The surface this binder covers is a helical face of a coiled coil domain-containing protein from Gammaproteobacteria. A phenylalanine and a few aliphatic side chains form a hydrophobic patch there, bordered by charged and polar residues.

Target sequence: MSERQKHVDTMKAKIDEWNNDINEIEKKAKNASSDLNEEYQSQIGALKKQRDEAFVKLEEIQNTTDSAWQDVKSGAEDAWDAISHAFSSAKEKLFDKTGSK

Starting minibinder, 79 residues: MEEAVKSLLENPNASIKLYFDASDAIKNAPPGEVEREYKEYKKVFEEAEKRSKDPEFKRLLKRILRRLRRLYERRLRSQ

A model of the two together, with the target as the first chain:
């Protein structure tokens, strides 16, 4: 299995995890008071934007060749790490507002 | 089919996983089944796109449909 395909497989698994996280948070937001609902939807929107950016990046990586991958690998990894960090940060803020109460 | 469409409308986040399931199905389908696999997945995404009232989800589904078609066309050329 190529290095590129291993990255693709790892990224697919991460997106699945994030989709589960978003689903869970959406369920909790449904049960939240109406006063907090707009803020929850804004934060859920931010999570979805990060997940969608990750999907675009993964599609680009999946559709490149192994030789072209070597040219873009560093930049793609940096972009992925930034997206992953932003997702985790937004998720953490949401749990601080919903879970710690 | 109808259940798959309702499932996507109730859980838009599942559309990305469904796309990768479709990608794998089209890439691995026997030559005589490629068109059927493509059309089955295409119908689910198209119907969800038509029924959705969420503009962001509709945009994602249109992107998915475009990429699914390109994948299908590439598979046909490689047969």
């Amino acid at each position: 299995m190529s290095e590129r395909q291993k990255h693709v497989d790892t990224m697919k698994a991460k997106i699945d995890e994030w989709n589960n996280d978003i689903n869970e948070i959406e369920k909790k937001a449904k049960n939240a008071s109406s006063d907090l609902n707009e803020e929850y939807q804004s934060q859920i929107g931010a999570l979805k934007k990060q997940r969608d950016e990750a999907f675009v990046k993964l599609e680009e990586i999946q559709n490149t060749t192994d030789s072209a991958w070597q040219d873009v690998k560093s930049g793609a990894e940096d972009a992925w790490d930034a997206i992953s960090h932003a997702f985790s940060s937004a998720k953490e803020k949401l749990f601080d507002k919903t879970g710690s109460k | 089919m109808e259940e798959a469409v309702k499932s996507l409308l109730e859980n838009p986040n599942a559309s990305i996983k469904l796309y990768f399931d479709a990608s794998d199905a089209i890439k691995n389908a026997p030559p005589g089944e490629v068109e059927r696999e493509y059309k089955e997945y295409k119908k689910v995404f198209e119907e969800a796109e038509k029924r959705s009232k969420d503009p962001e989800f509709k945009r994602l589904l249109k992107r998915i449909l475009r990429r699914l078609r390109r994948l299908y066309e590439r598979r046909l050329r490689s047969q």

At the start, the binder's helix 2 lays Ile16, Tyr19 and Phe20 against target Phe55, while its helix 4 adds Leu60 and Ile64. Binder Asn13 and Arg67 make polar contacts nearby. Every structure and outcome here is a computational prediction, and nothing has been measured in an assay.

Each step makes one or two replacements in the parent sequence, meaning the best binder design so far, and is judged against it.

## Step 1: F20E and R63E

Problem: True or false: with F20E and R63E, the binder is no longer predicted to bind as well as the parent sequence.

Solution: True, it is predicted to bind less well, and the parent stays. Binder Phe20 rests against target Lys12, Phe55, Leu58 and Gln62, whereas binder Arg63 only grazes the surface. The variant cannot be placed reliably. Putting a charge into a largely hydrophobic contact is the likelier cost, though the two replacements are not separated.

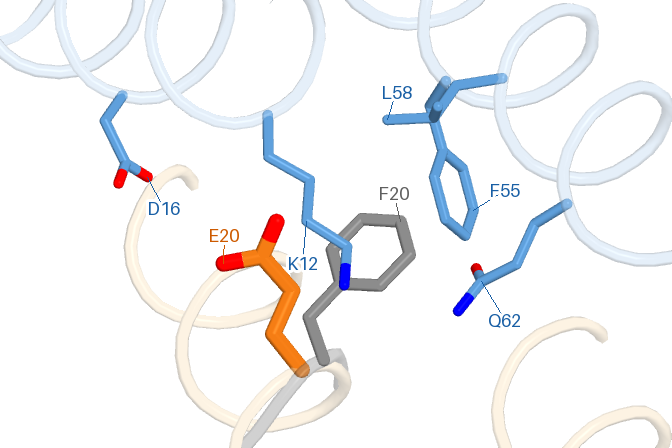
F20E beside target Lys12, Phe55, Leu58 and Gln62, with the old side chain gray, the new one orange and target residues blue. Dashes in these pictures mark polar contacts in a single prediction; only those that persist from model to model count as bonds in the text.

## Step 2: E56D

Problem: Does the E56D variant lose predicted affinity for the target?

Solution: No, it gains predicted affinity and becomes the parent sequence. On binder helix 4, Glu56 has no lasting partner, but Asp56 settles against target Lys48. Binder Ile16 also picks up target Ile15. The shorter side chain may hold its negative charge more steadily near the lysine.

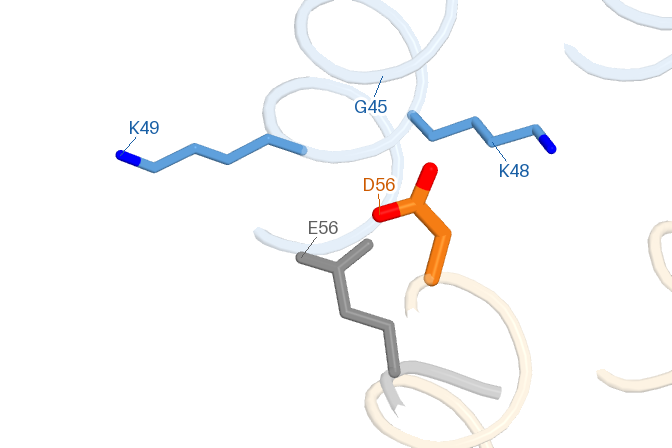
E56D with target Gly45, Lys48 and Lys49.

## Step 3: L60M and R67K

Problem: Hypothetically, would L60M with R67K make this binder worse at binding the target or better?

Solution: Far worse, by prediction, so neither is kept. In the parent, binder Leu60 touches target Phe55, and binder Arg67 lies against target Val56 and Glu59, forming salt bridges to target Glu59 and Glu60. No dependable arrangement emerges for the variant. Both helix 4 replacements preserve chemical class, which suggests that shape matters at one or both positions.

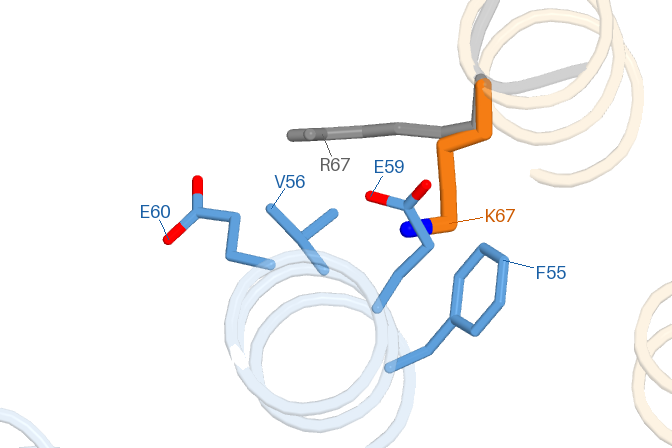
R67K near target Phe55, Val56, Glu59 and Glu60.

## Step 4: D24E

Problem: Determine whether the D24E variant retains, exceeds, or falls short of the parent's modelled binding.

Solution: It falls short in the model and is dropped. Asp24, on binder helix 2, only brushes target Gln62, and Glu24 finds no stable partner. Elsewhere, binder Arg67 loses touch with target Val56. These small changes do not clearly explain the result.

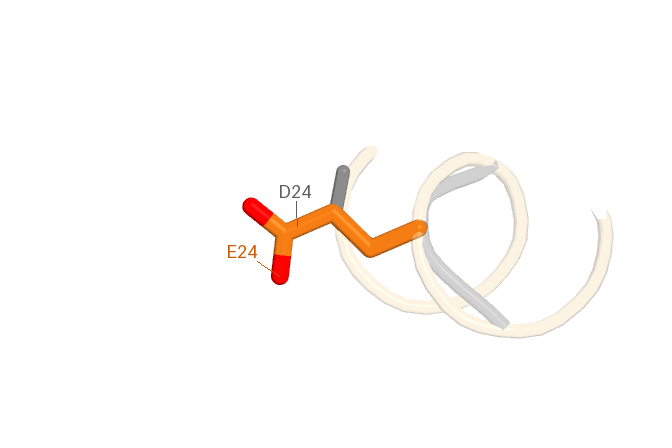
D24E, with no target residue close enough to be drawn.

## Step 5: S23R and R63I

Problem: What do S23R and R63I do to the binder's predicted affinity?

Solution: They raise it, and both enter the parent sequence. Binder Ser23 scarcely reaches target Gln62, while the longer Arg23 lies against it. Binder Arg63 skims target Asp52, Glu53 and Val56, while Ile63 meets the ring of target Phe55, a natural partner for a nonpolar side chain. Either replacement, or both, could supply the gain.

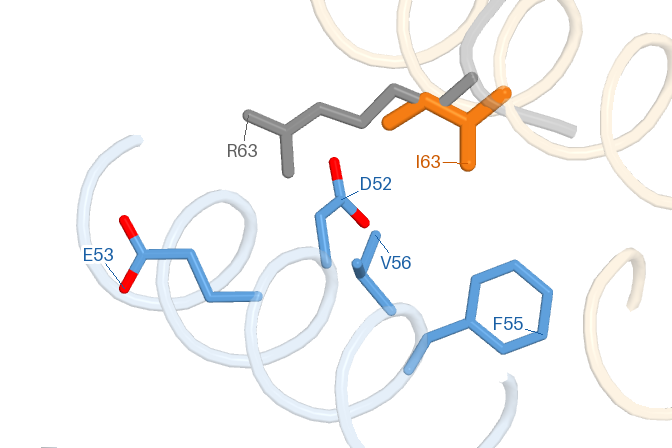
R63I among target Asp52, Glu53, Phe55 and Val56.

## Step 6: F20Q and D56V

Problem: True or false: with F20Q and D56V, the binder is no longer expected to bind as well as its parent.

Solution: True, it is expected to bind far less well, and both are discarded. The replacements remove the binder ring that contacts target Lys12, Phe55 and Leu58, and the binder charge beside target Lys48. Both losses plausibly hurt, but the modelled complex is too uncertain to show what the new residues do.

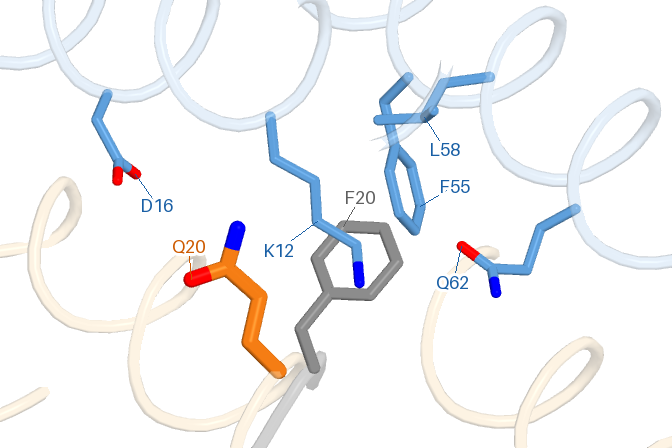
F20Q facing target Lys12, Phe55, Leu58 and Gln62.

## Step 7: N13R and I63A

Problem: Does the variant with N13R and I63A lose computed affinity?

Solution: Yes, much computed affinity is lost, and the parent stands. Asn13, on binder helix 2, hydrogen bonds with target Asn19, Asn23 and Arg51. In the variant the binder sits differently: its Arg13 contacts target Lys48, Lys49 and Arg51 and forms a salt bridge with target Asp52. Binder Ala63 still touches target Phe55 and adds target Glu59. A new salt bridge is no guarantee of improvement when the whole binder shifts.

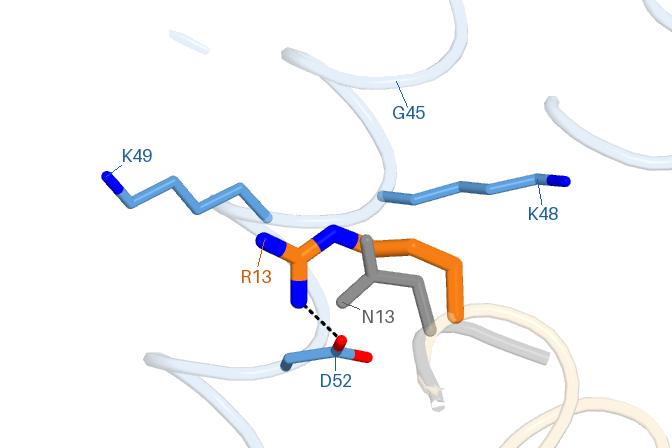
N13R with target Gly45, Lys48, Lys49 and Asp52.

## Step 8: L60I

Problem: Hypothetically, would L60I make this binder worse at binding or better?

Solution: Much worse, the prediction says, so Leu60 stays. In the current parent, binder Leu60 rests on target Asp52. Ile60 keeps that contact and adds target Phe55, yet binder Asp56 parts from target Lys48. Isoleucine branches closer to the backbone, which may alter how helix 4 sits.

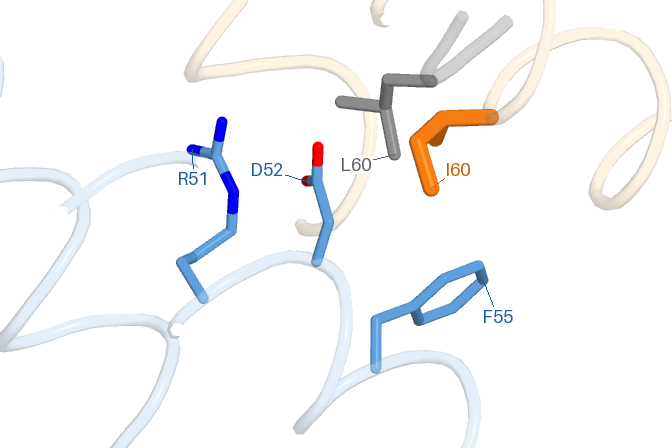
L60I beside target Arg51, Asp52 and Phe55.

## Step 9: Y19Q and L60H

Problem: Determine whether the variant with Y19Q and L60H retains, exceeds, or falls short of the parent's predicted binding.

Solution: It falls far short and is set aside. Binder Tyr19 contacts target Phe55 and Glu59, hydrogen bonding to the latter, and binder Leu60 leans on target Asp52. The variant has no trustworthy placement. Losing the tyrosine ring or exchanging leucine for polar histidine could each be responsible.

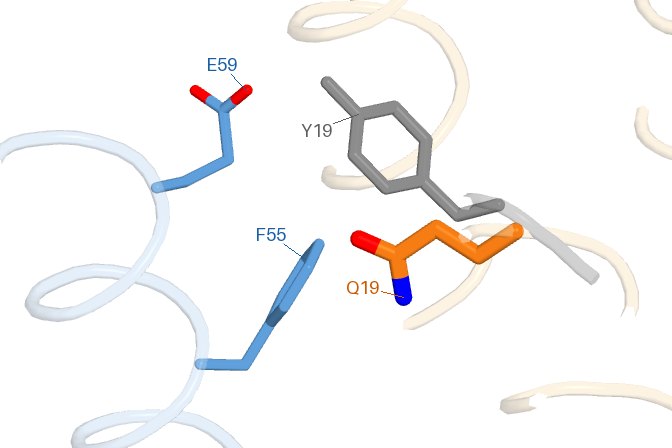
Y19Q near target Phe55 and Glu59.

## Step 10: Y19L

Problem: What does Y19L do to the binder's computed affinity?

Solution: It lowers it sharply, and the parent is unchanged. Leucine is hydrophobic, but offers neither a flat ring to target Phe55 nor a hydroxyl to target Glu59, and no convincing complex is found. This single replacement suggests that binder position 19 needs more than hydrophobicity.

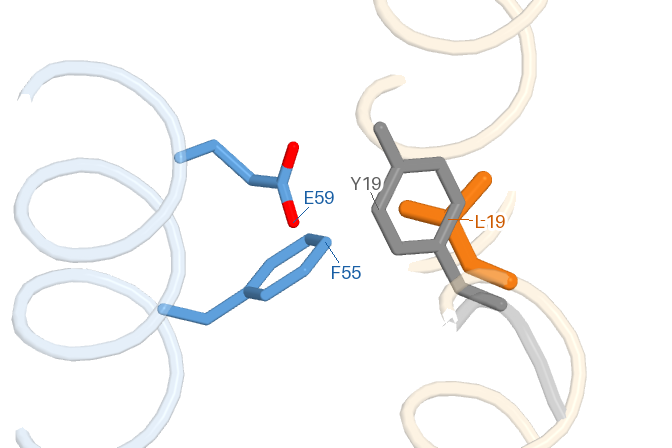
Y19L with target Phe55 and Glu59.

## Step 11: Y19K and I63T

Problem: True or false: with Y19K and I63T, predicted binding no longer matches that of the parent sequence.

Solution: True, predicted binding is far weaker, and neither is carried forward. Binder Lys19 could in principle pair with target Glu59, but the variant finds no well-defined position. Binder Tyr19 and Ile63 both cover target Phe55, and more polar substitutes probably suit that ring poorly.

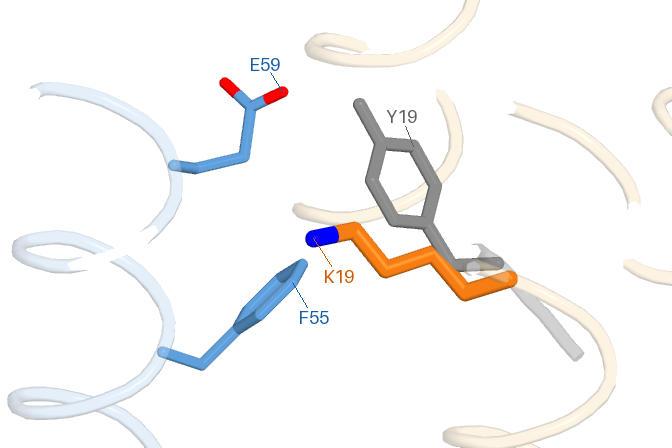
Y19K opposite target Phe55 and Glu59.

## Step 12: F20I

Problem: Does the F20I variant lose modelled affinity?

Solution: Yes, the modelled loss is large, so Phe20 remains. That binder ring spans target Lys12, Phe55 and Leu58, and with isoleucine the binding arrangement becomes uncertain. A shorter, branched side chain presumably cannot cover the same area, even though it is nonpolar.

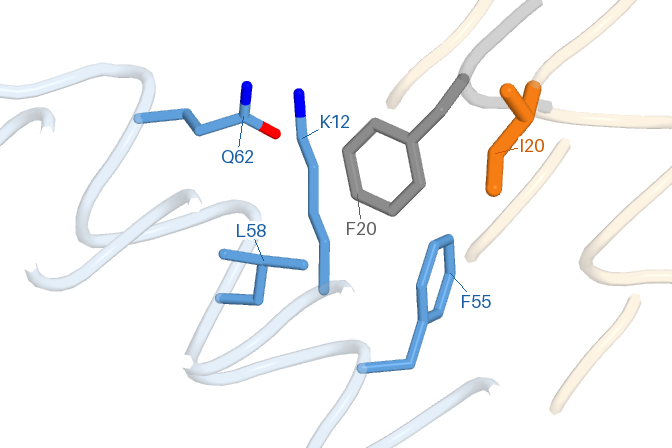
F20I among target Lys12, Phe55, Leu58 and Gln62.

## Step 13: N13A

Problem: Hypothetically, would N13A make this binder worse at binding or better?

Solution: Better, by prediction, and Ala13 joins the parent sequence. The binder gives up hydrogen bonds from this position to target Asn19, Asn23 and Arg51, keeping only a close contact with target Asn19. Those bonds may scarcely repay the cost of taking asparagine out of water. Alanine is also compact and favors a helix, which could help.

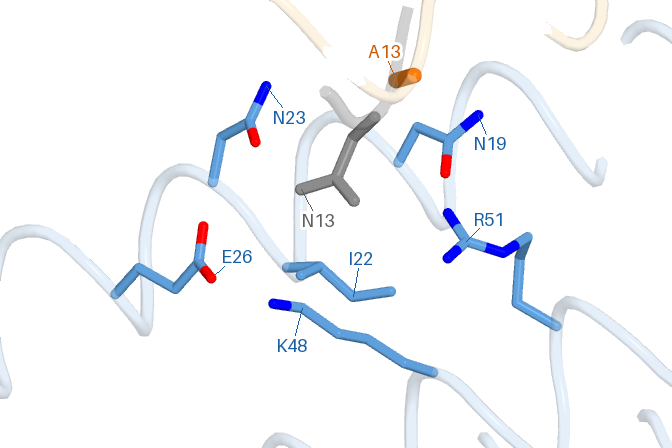
N13A with target Asn19, Asn23, Glu26 and Arg51.

## Step 14: I16F and I64Y

Problem: Determine whether the variant with I16F and I64Y retains, exceeds, or falls short of the parent's computed binding.

Solution: It falls well short, and the parent stays. Binder Ile16 touches target Ile15 and Phe55, and Phe16 extends this to target Lys12, Asp16 and Leu58. Binder Tyr64, like Ile64, meets target Phe55. The salt bridge to target Glu59 passes from binder Arg67 to binder Arg23, binder Arg59 leaves target Lys49, and binder Asp54 approaches the like-charged target Glu26. Added bulk may distort the fit, but this pair alone cannot tell us where.

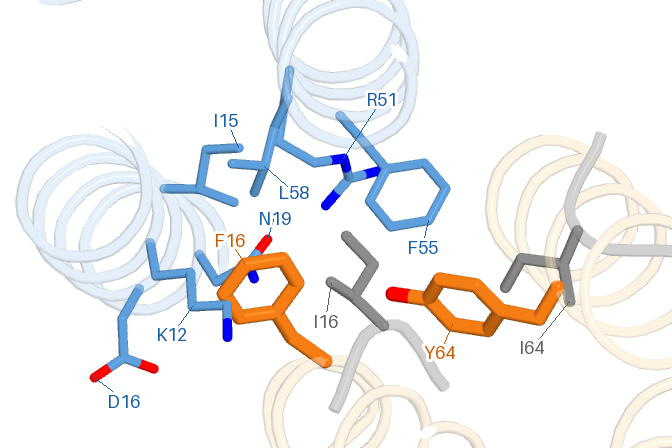
I16F and I64Y with target Lys12, Ile15, Asp16, Phe55 and Leu58.

## Step 15: I64Y

Problem: What does I64Y alone do to predicted affinity?

Solution: It lowers it greatly, so Ile64 is retained. Binder Ile64 sits against target Phe55, and with tyrosine there the model cannot settle on a complex. The larger, polar-tipped ring may crowd this spot. I64Y could therefore account for the previous step's loss without help from I16F.

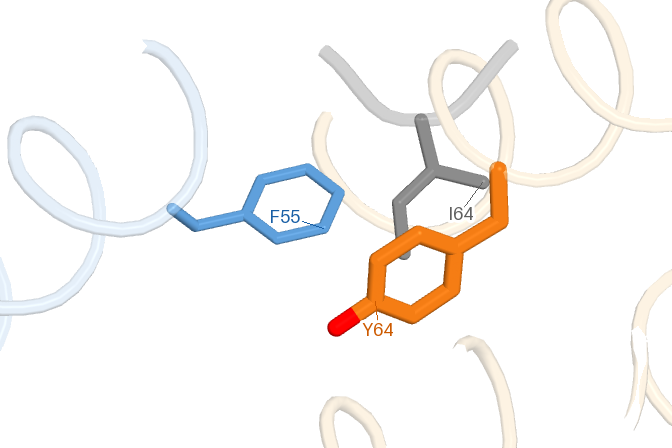
I64Y next to target Phe55.

## Step 16: I16F and F20M

Problem: True or false: with I16F and F20M, the binder is no longer predicted to bind as well as its parent.

Solution: True, it is predicted to bind much less well, and the pair is dropped. Binder Ile16 and Phe20, one helical turn apart, together cover target Lys12, Ile15, Phe55 and Leu58. The variant's contacts cannot be read with confidence. Suspicion falls on F20M, since every variant lacking Phe20 has fared worse, but it is not tested alone.

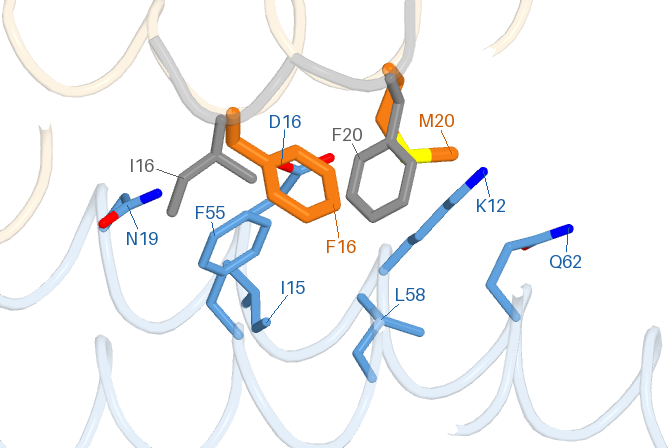
I16F and F20M near target Lys12, Ile15, Phe55 and Leu58.

## Step 17: Y19F and D56E

Problem: Does the variant with Y19F and D56E lose predicted affinity?

Solution: Yes, predicted affinity is lost, and neither is kept. Binder Phe19 still lies against target Phe55 and Glu59 but lacks the hydrogen bond. Binder Asp56 has a salt bridge to target Lys48 in this parent, whereas Glu56 hardly touches it. Binder Asp54 also loses its bridge to that lysine, and binder Arg59 its contact with target Lys49. Reversing step 2 probably contributes, so the hydroxyl's own worth remains unsettled.

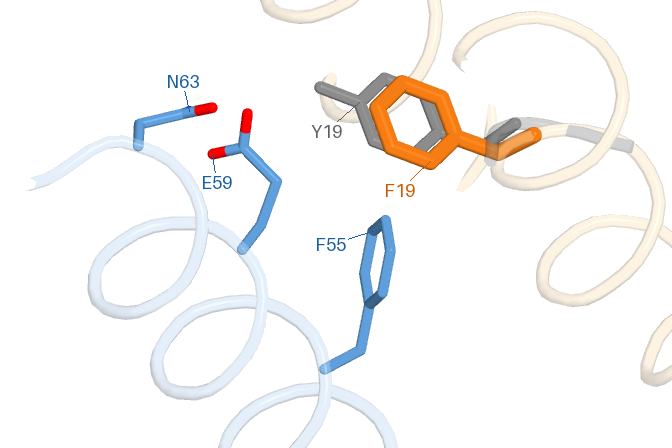
Y19F with target Phe55, Glu59 and Asn63.

## Step 18: I16F and R67A

Problem: Hypothetically, would I16F with R67A make this binder worse at binding or better?

Solution: Better, as computed, and both are kept. Binder Phe16 preserves the contacts with target Ile15 and Phe55 and adds target Arg51. Binder Ala67 still touches target Glu59, whose salt bridge passes to binder Arg23, while binder Asp54 loses its bridge to target Lys48. Neither replacement can take sole credit, but Phe16 is evidently acceptable here, which points to its partners in steps 14 and 16 as the likelier trouble.

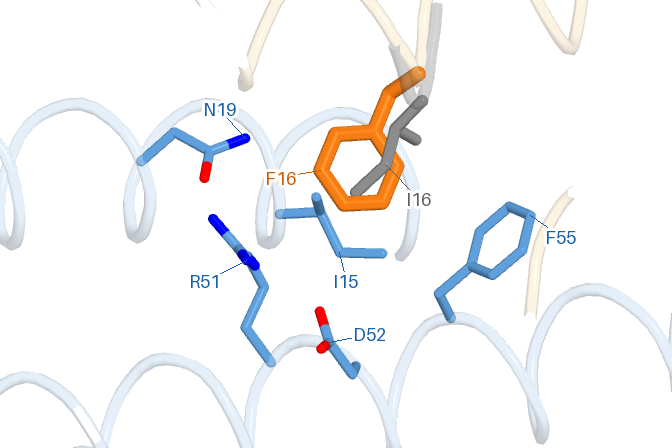
I16F among target Ile15, Asn19, Arg51, Asp52 and Phe55.

## The resulting design

The best design carries N13A, I16F, S23R, E56D, R63I and R67A. It is predicted to bind far better than the starting design, and its interface is modelled with confidence.

Final sequence: MEEAVKSLLENPAASFKLYFDARDAIKNAPPGEVEREYKEYKKVFEEAEKRSKDPDFKRLLKIILRALRRLYERRLRSQ

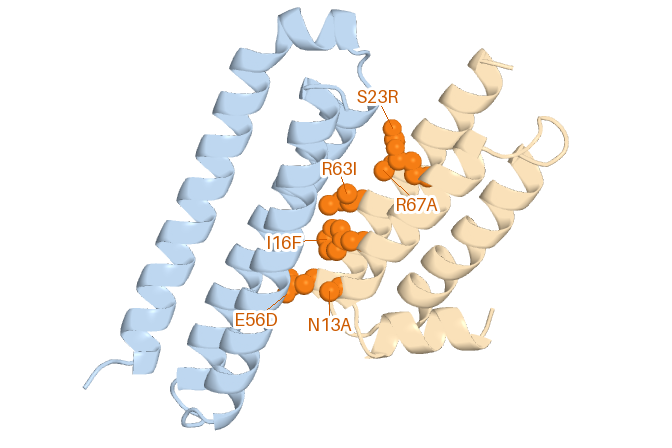
The whole final complex, with the target pale blue, the binder pale orange and side chains that differ from the start as orange spheres.

So what does this target want? The predictions favor a closely fitted hydrophobic cover for target Phe55, made of binder Phe16, Tyr19 and Phe20 on helix 2 and Ile63 and Ile64 on helix 4. The case for aromatic rings is strongest at binder positions 19 and 20, where even nonpolar aliphatic substitutes fare badly.

Around that core, they favor a short acid at binder position 56 beside target Lys48, leucine at 60 against target Asp52, and a small alanine at 13 against target Asn19. Binder Arg23, reaching target Glu59, Gln62 and Asn63, and binder Ala67 also belong to the favored design, though like Phe16 and Ile63 they are supported only by paired replacements.

The predictions argue against giving up the rings at binder positions 19 and 20, placing isoleucine at 60 or tyrosine at 64, and lengthening the acids at 24 and 56. On this surface, a side chain's modelled fit appears to matter more than how many contacts it makes.